The site on this phage protein posed a problem of mixed chemistry: a binder had to cover aromatic side chains while finding partners for nearby charges and loop backbone, across several loops and the edge of a helix. Structures and changes in binding all came from computer prediction, and none was measured experimentally.

Target sequence: MSYDLEILAKIESGDYICIAEPRYSSPTYNLGKMFRVAMDWDFDQGTIYNVADIFENIKRGITELERQPEKYVQYEPANKWGTINDALYVLRSLRDCILEQDIDTKYLYMRW

Starting nanobody: QVQLQESGGGLVQAGGSLRLSCAASGQISSIPGMGWFRQAPGKEREFVALINLFSGSAYYADSVQGRFTISRDNAETTVYLQMNSLKPEDTAVYYCAAARRFDGPDADYFDYWGQGTQVTVSS

Numbering runs sequentially along each chain, without an antibody scheme. Every substitution was in the nanobody, and each candidate was compared with the current lead, initially the starting design.

Phe102Tyr, in CDR3, ranked lower. Phenylalanine had rested against the target's Trp81 and hydrogen-bonded to it through the backbone. Tyrosine kept the packing but lost the bond, so the added hydroxyl may have displaced the loop.

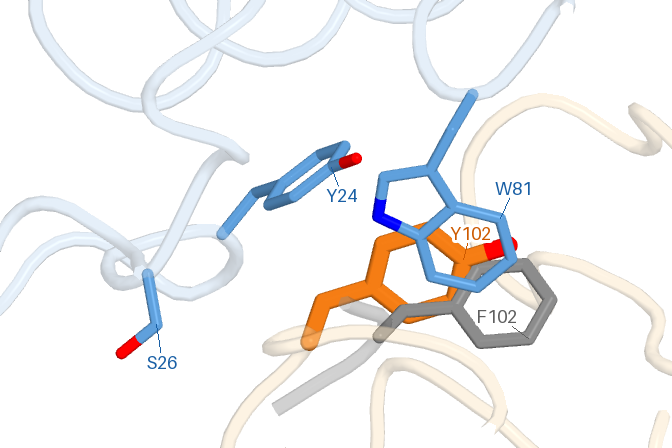
Phe102Tyr beside target Tyr24, Ser26 and Trp81, with the old side chain gray, the new one orange and the target's residues blue. In every panel, a dashed line is a polar contact in that particular model; the text follows the consensus of the predictions, so the two can differ.

Asn52Glu in CDR2, combined with Phe102Trp, had a strongly negative predicted effect. The binder's Asn52 had hydrogen-bonded to target Tyr24 and Asp86, but this candidate yielded no reliable pose. Charge repulsion from Asp86 and crowding at binder position 102 were both plausible and could not be separated.

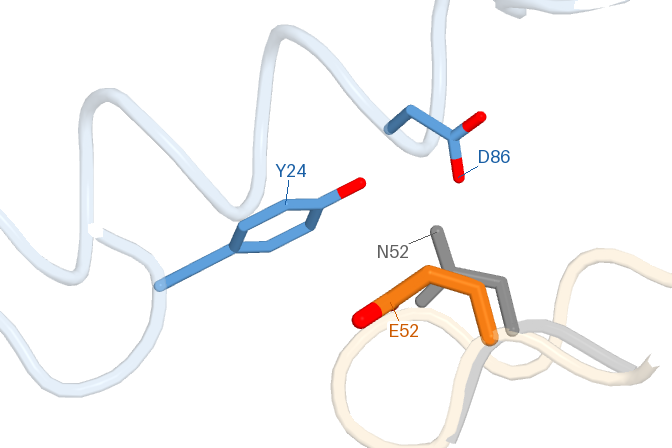
Asn52Glu with target Tyr24 and Asp86.

Arg101Ile, in CDR3, was predicted to weaken binding. Arginine had formed a salt bridge with target Asp4, hydrogen-bonded to Ser2 and the Tyr3 backbone, and lain against Ser26. Isoleucine, short and nonpolar, only grazed Ser2, which probably explained the loss.

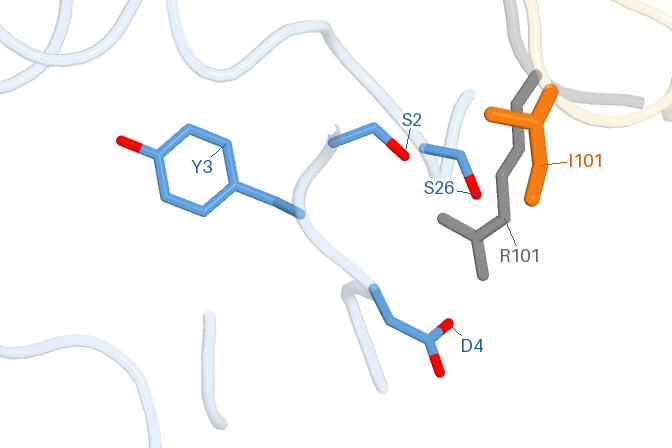
Arg101Ile with target Ser2, Tyr3, Asp4 and Ser26.

With Phe102Asp, the modelled interaction became much stronger, and this candidate became the current lead. Where phenylalanine had engaged only target Trp81, aspartate hydrogen-bonded to Tyr24 and Trp81, paired backbone to backbone with Ser26 and Thr28, and packed against Pro27 and Thr28. A small polar residue apparently let CDR3 settle against the target loop, outweighing the nearby negative charge of target Asp86.

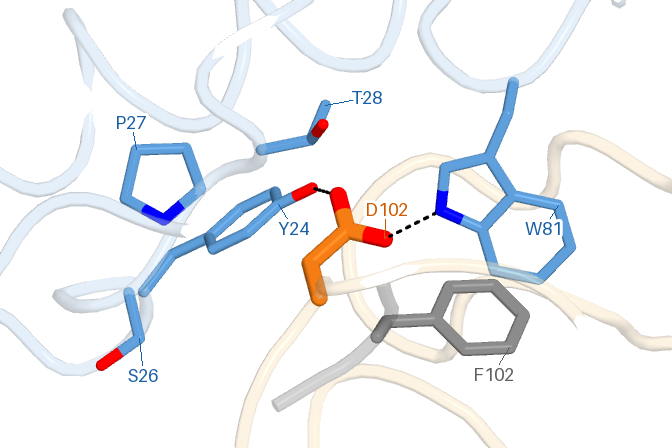
Phe102Asp with target Tyr24, Ser26, Pro27, Thr28 and Trp81.

Asp103Pro, at the next CDR3 position, ranked far lower. Aspartate had hydrogen-bonded to Met1 and Ser2 at the target's N-terminus, whereas proline lay against Trp81. Losing the carboxylate and constraining the backbone probably repositioned the loop.

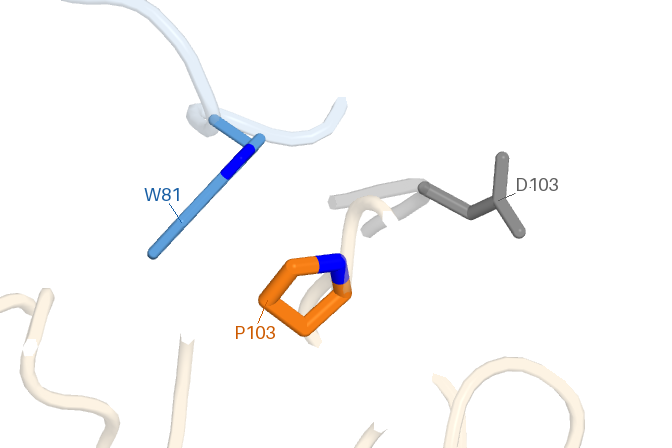
Asp103Pro with target Trp81, the old binder overlaid on the new pose.

The predicted effect of Ser29Asp with Ser30Arg, both in CDR1, was positive, and the pair was carried forward. The binder's Asp29 kept serine's backbone hydrogen bond to target Arg23 and added a salt bridge to it. Its Arg30 packed against Arg23, which serine had only brushed, and reached the backbone of target Glu21 and Pro22. Either substitution, or both, could have supplied the gain.

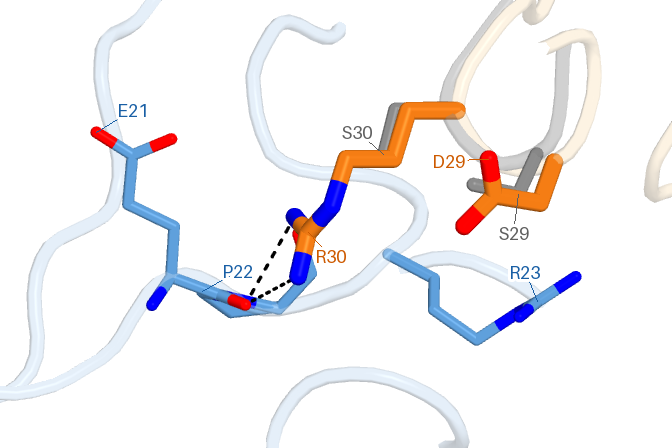
Ser29Asp and Ser30Arg with target Glu21, Pro22 and Arg23.

Arg101Phe made the modelled interaction much weaker. The ring retained contact with target Ser26 but gave up the Asp4 salt bridge and arginine's hydrogen bonds, and the binder's Asp102 lost its backbone pairing with target Thr28. As with isoleucine, hydrophobic bulk seemed a poor replacement for a charged hydrogen-bond donor.

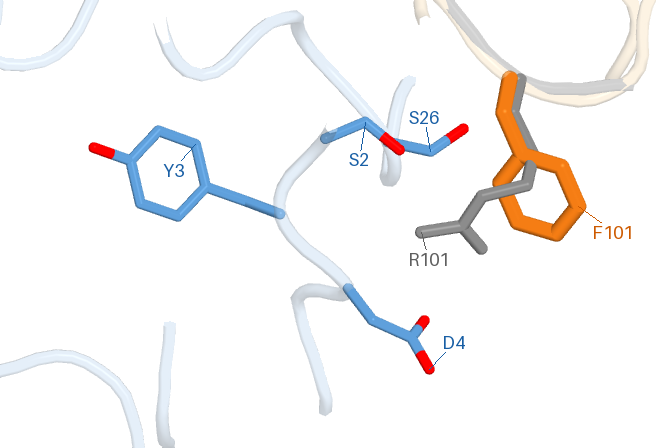
Arg101Phe with target Ser2, Tyr3, Asp4 and Ser26.

Leu53Arg, in CDR2, left the ranking about level and was not kept. Leucine had made no consistent contact, and arginine merely brought a positive charge near target Arg23. Gains and losses elsewhere may have cancelled out.

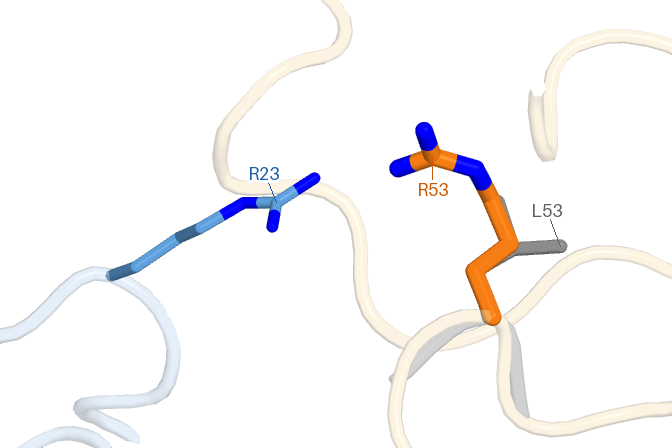
Leu53Arg with target Arg23.

Asp102Tyr together with Gly104Ser, in CDR3, was predicted to weaken binding greatly. Tyrosine traded aspartate's hydrogen bonds and backbone pairing for packing on target Trp81 alone, while serine, like glycine, hardly met that residue. Earlier results pointed to the tyrosine, although a cost from losing glycine's flexibility could not be excluded.

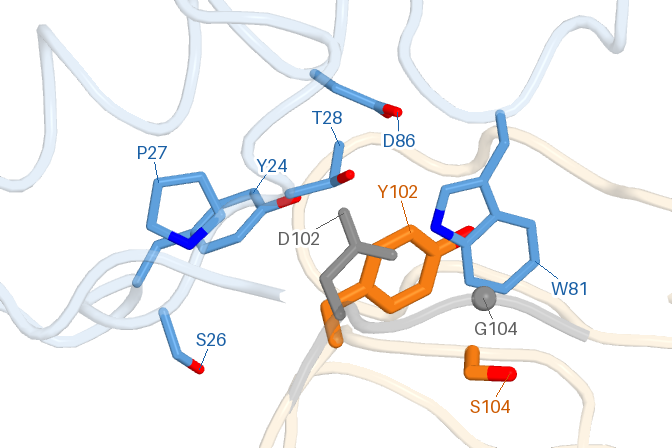
Asp102Tyr and Gly104Ser with target Tyr24, Ser26, Pro27, Thr28, Trp81 and Asp86.

Leu50Phe, in CDR2, had essentially no predicted effect, and leucine stayed. Both side chains packed against target Trp81, suggesting that either hydrophobic shape served, even though the binder's Tyr59 lost contact with target Thr83 and Asp86.

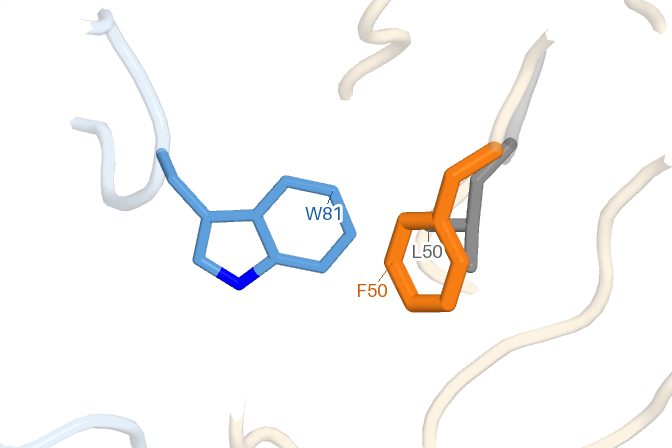
Leu50Phe with target Trp81.

For Phe54Ile, also in CDR2, the predicted effect was negative. Isoleucine touched the same target residues, Arg23, Tyr24 and Tyr89, but the binder's Pro32 lost contact with target Tyr24 and its Asn52 no longer bonded to target Asp86. A flat ring may have fitted among these side chains better than a branched one.

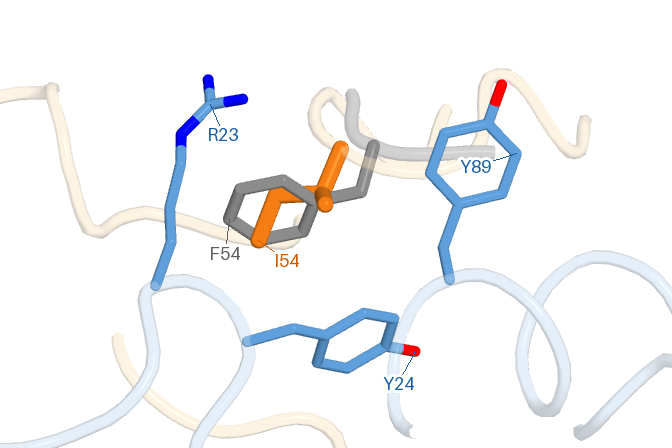
Phe54Ile with target Arg23, Tyr24 and Tyr89.

Arg100Lys, in CDR3, ranked about the same and was set aside. Each residue only skimmed target Ser26, so exchanging one positive side chain for another probably mattered little.

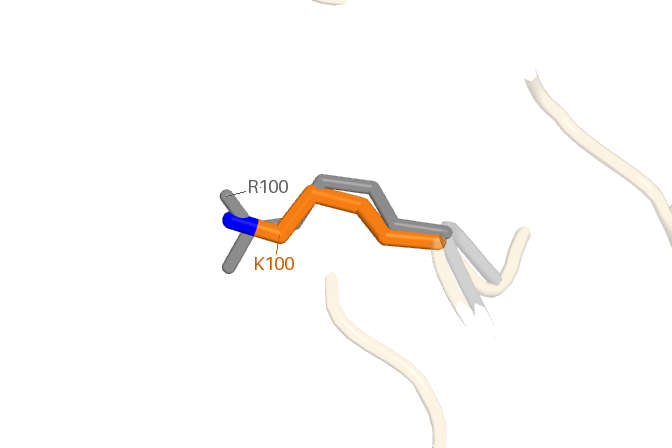
Arg100Lys, with no target residue close enough to be drawn.

Gly33Thr, in CDR1, was predicted to strengthen binding and joined the current lead. Glycine had had no stable contact, and threonine made only a glancing one with target Trp81, too little to explain the result. The effect may have been indirect: the binder's Tyr59 gained a hydrogen bond to the target's Asn79 backbone and its Asp102 gained a backbone bond to target Trp81, though other contacts were lost.

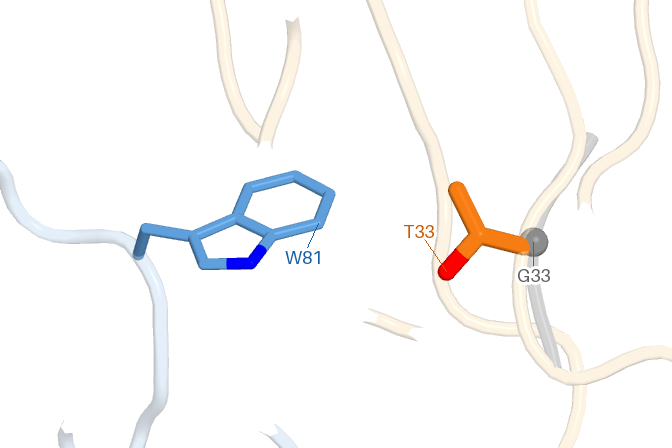
Gly33Thr with target Trp81.

Ser55Pro, in CDR2, ranked far lower. Proline still sat against Asn85, Asp86 and Tyr89 on the target helix, but serine's hydrogen bonds to Asn85 and Asp86 disappeared. Proline has neither a hydroxyl nor a backbone NH, and its rigidity may also have strained the turn.

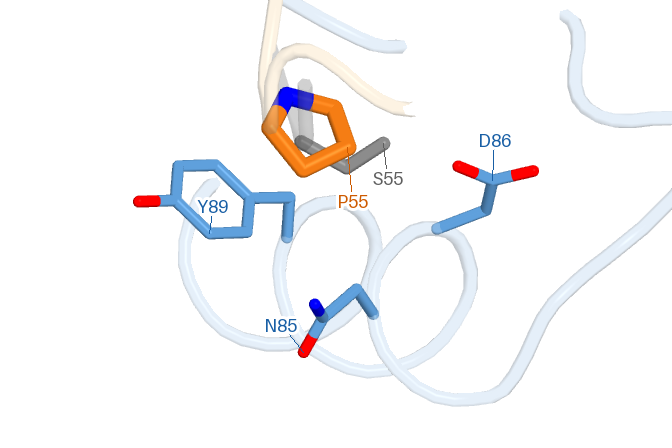
Ser55Pro with target Asn85, Asp86 and Tyr89.

The modelled interaction weakened sharply with Ser57His in CDR2 and Asp103Tyr in CDR3. Histidine kept serine's packing against target Thr83 but not its hydrogen bonds to Thr83 and Asp86. Tyrosine covered target Met1 and Ser2 without aspartate's bonding to Ser2. Both exchanged polar interactions for bulk, and their shares of the loss were unresolved.

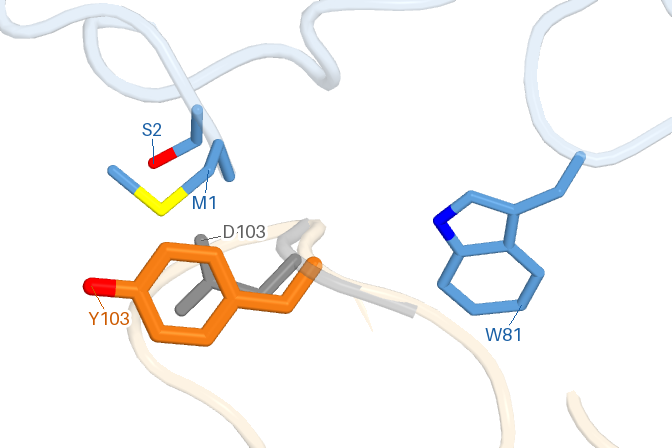
Asp103Tyr with target Met1, Ser2 and Trp81.

Arg30Lys paired with Ser57Ala had a negative predicted effect. Lysine gained a salt bridge to target Glu21 but dropped arginine's bonds to the Glu21 and Pro22 backbone. Alanine, lacking serine's hydroxyl, kept only faint contact with target Thr83 and Asp86. The new ion pair apparently did not compensate, though neither substitution was tested alone.

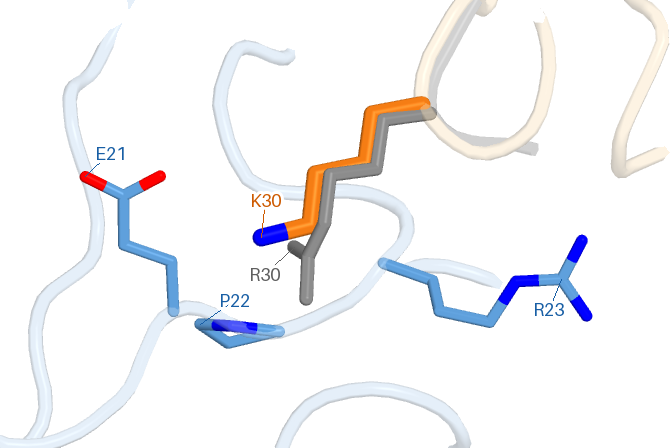
Arg30Lys with target Glu21, Pro22 and Arg23.

Asp103Phe ranked lower. The ring lay against target Met1 and Ser2 without aspartate's hydrogen bonds, and the neighbouring binder Arg101 lost its own bonds to target Ser2 and Tyr3. Together with the proline and tyrosine results, this suggested that aspartate helped organize the contacts at the target's N-terminus.

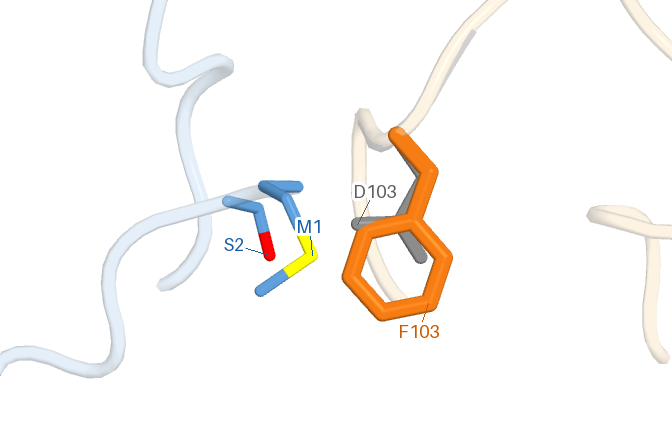
Asp103Phe with target Met1 and Ser2.

The best design overall carried Ser29Asp, Ser30Arg, Gly33Thr and Phe102Asp. It ranked far higher than the starting nanobody, and its interface was predicted with confidence.

Final nanobody: QVQLQESGGGLVQAGGSLRLSCAASGQIDRIPTMGWFRQAPGKEREFVALINLFSGSAYYADSVQGRFTISRDNAETTVYLQMNSLKPEDTAVYYCAAARRDDGPDADYFDYWGQGTQVTVSS

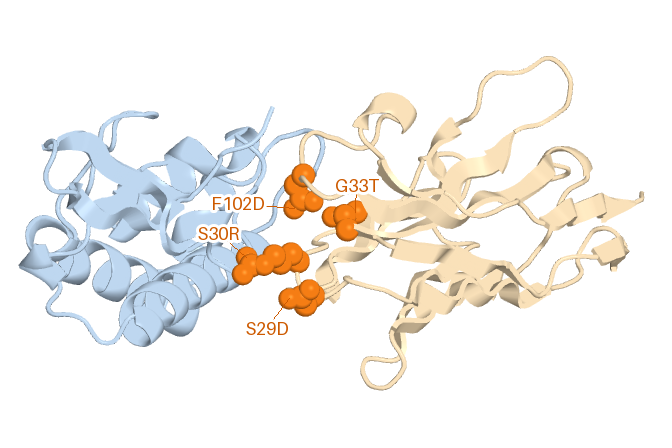
The whole final complex, with the target pale blue, the binder pale orange and side chains that differ from the start shown as orange spheres.

Against this target, the predictions favored a polar CDR3: Arg101 reaching the target's Asp4 and nearby backbone, a small Asp102 fitting against its Tyr24–Thr28 loop, and Asp103 bonding to its Ser2. In CDR2, they favored an aromatic ring at position 54 against target Arg23, Tyr24 and Tyr89, and a hydrogen-bonding serine at 55 facing Asp86. Keeping the binder's Asn52 and Ser57 also looked prudent, though each was changed only in combination. In CDR1, they favored Thr33 and the Asp29–Arg30 pair near the target's Glu21–Arg23 stretch, with Arg30 making the contacts evident in the final model. Binder position 50 accepted leucine or phenylalanine against target Trp81, and positions 53 and 100 tolerated the changes tried. The predictions argued against hydrophobic or aromatic residues at binder positions 101 to 103, and against proline at 55 or 103, where hydrogen bonds seemed to count for more than added packing.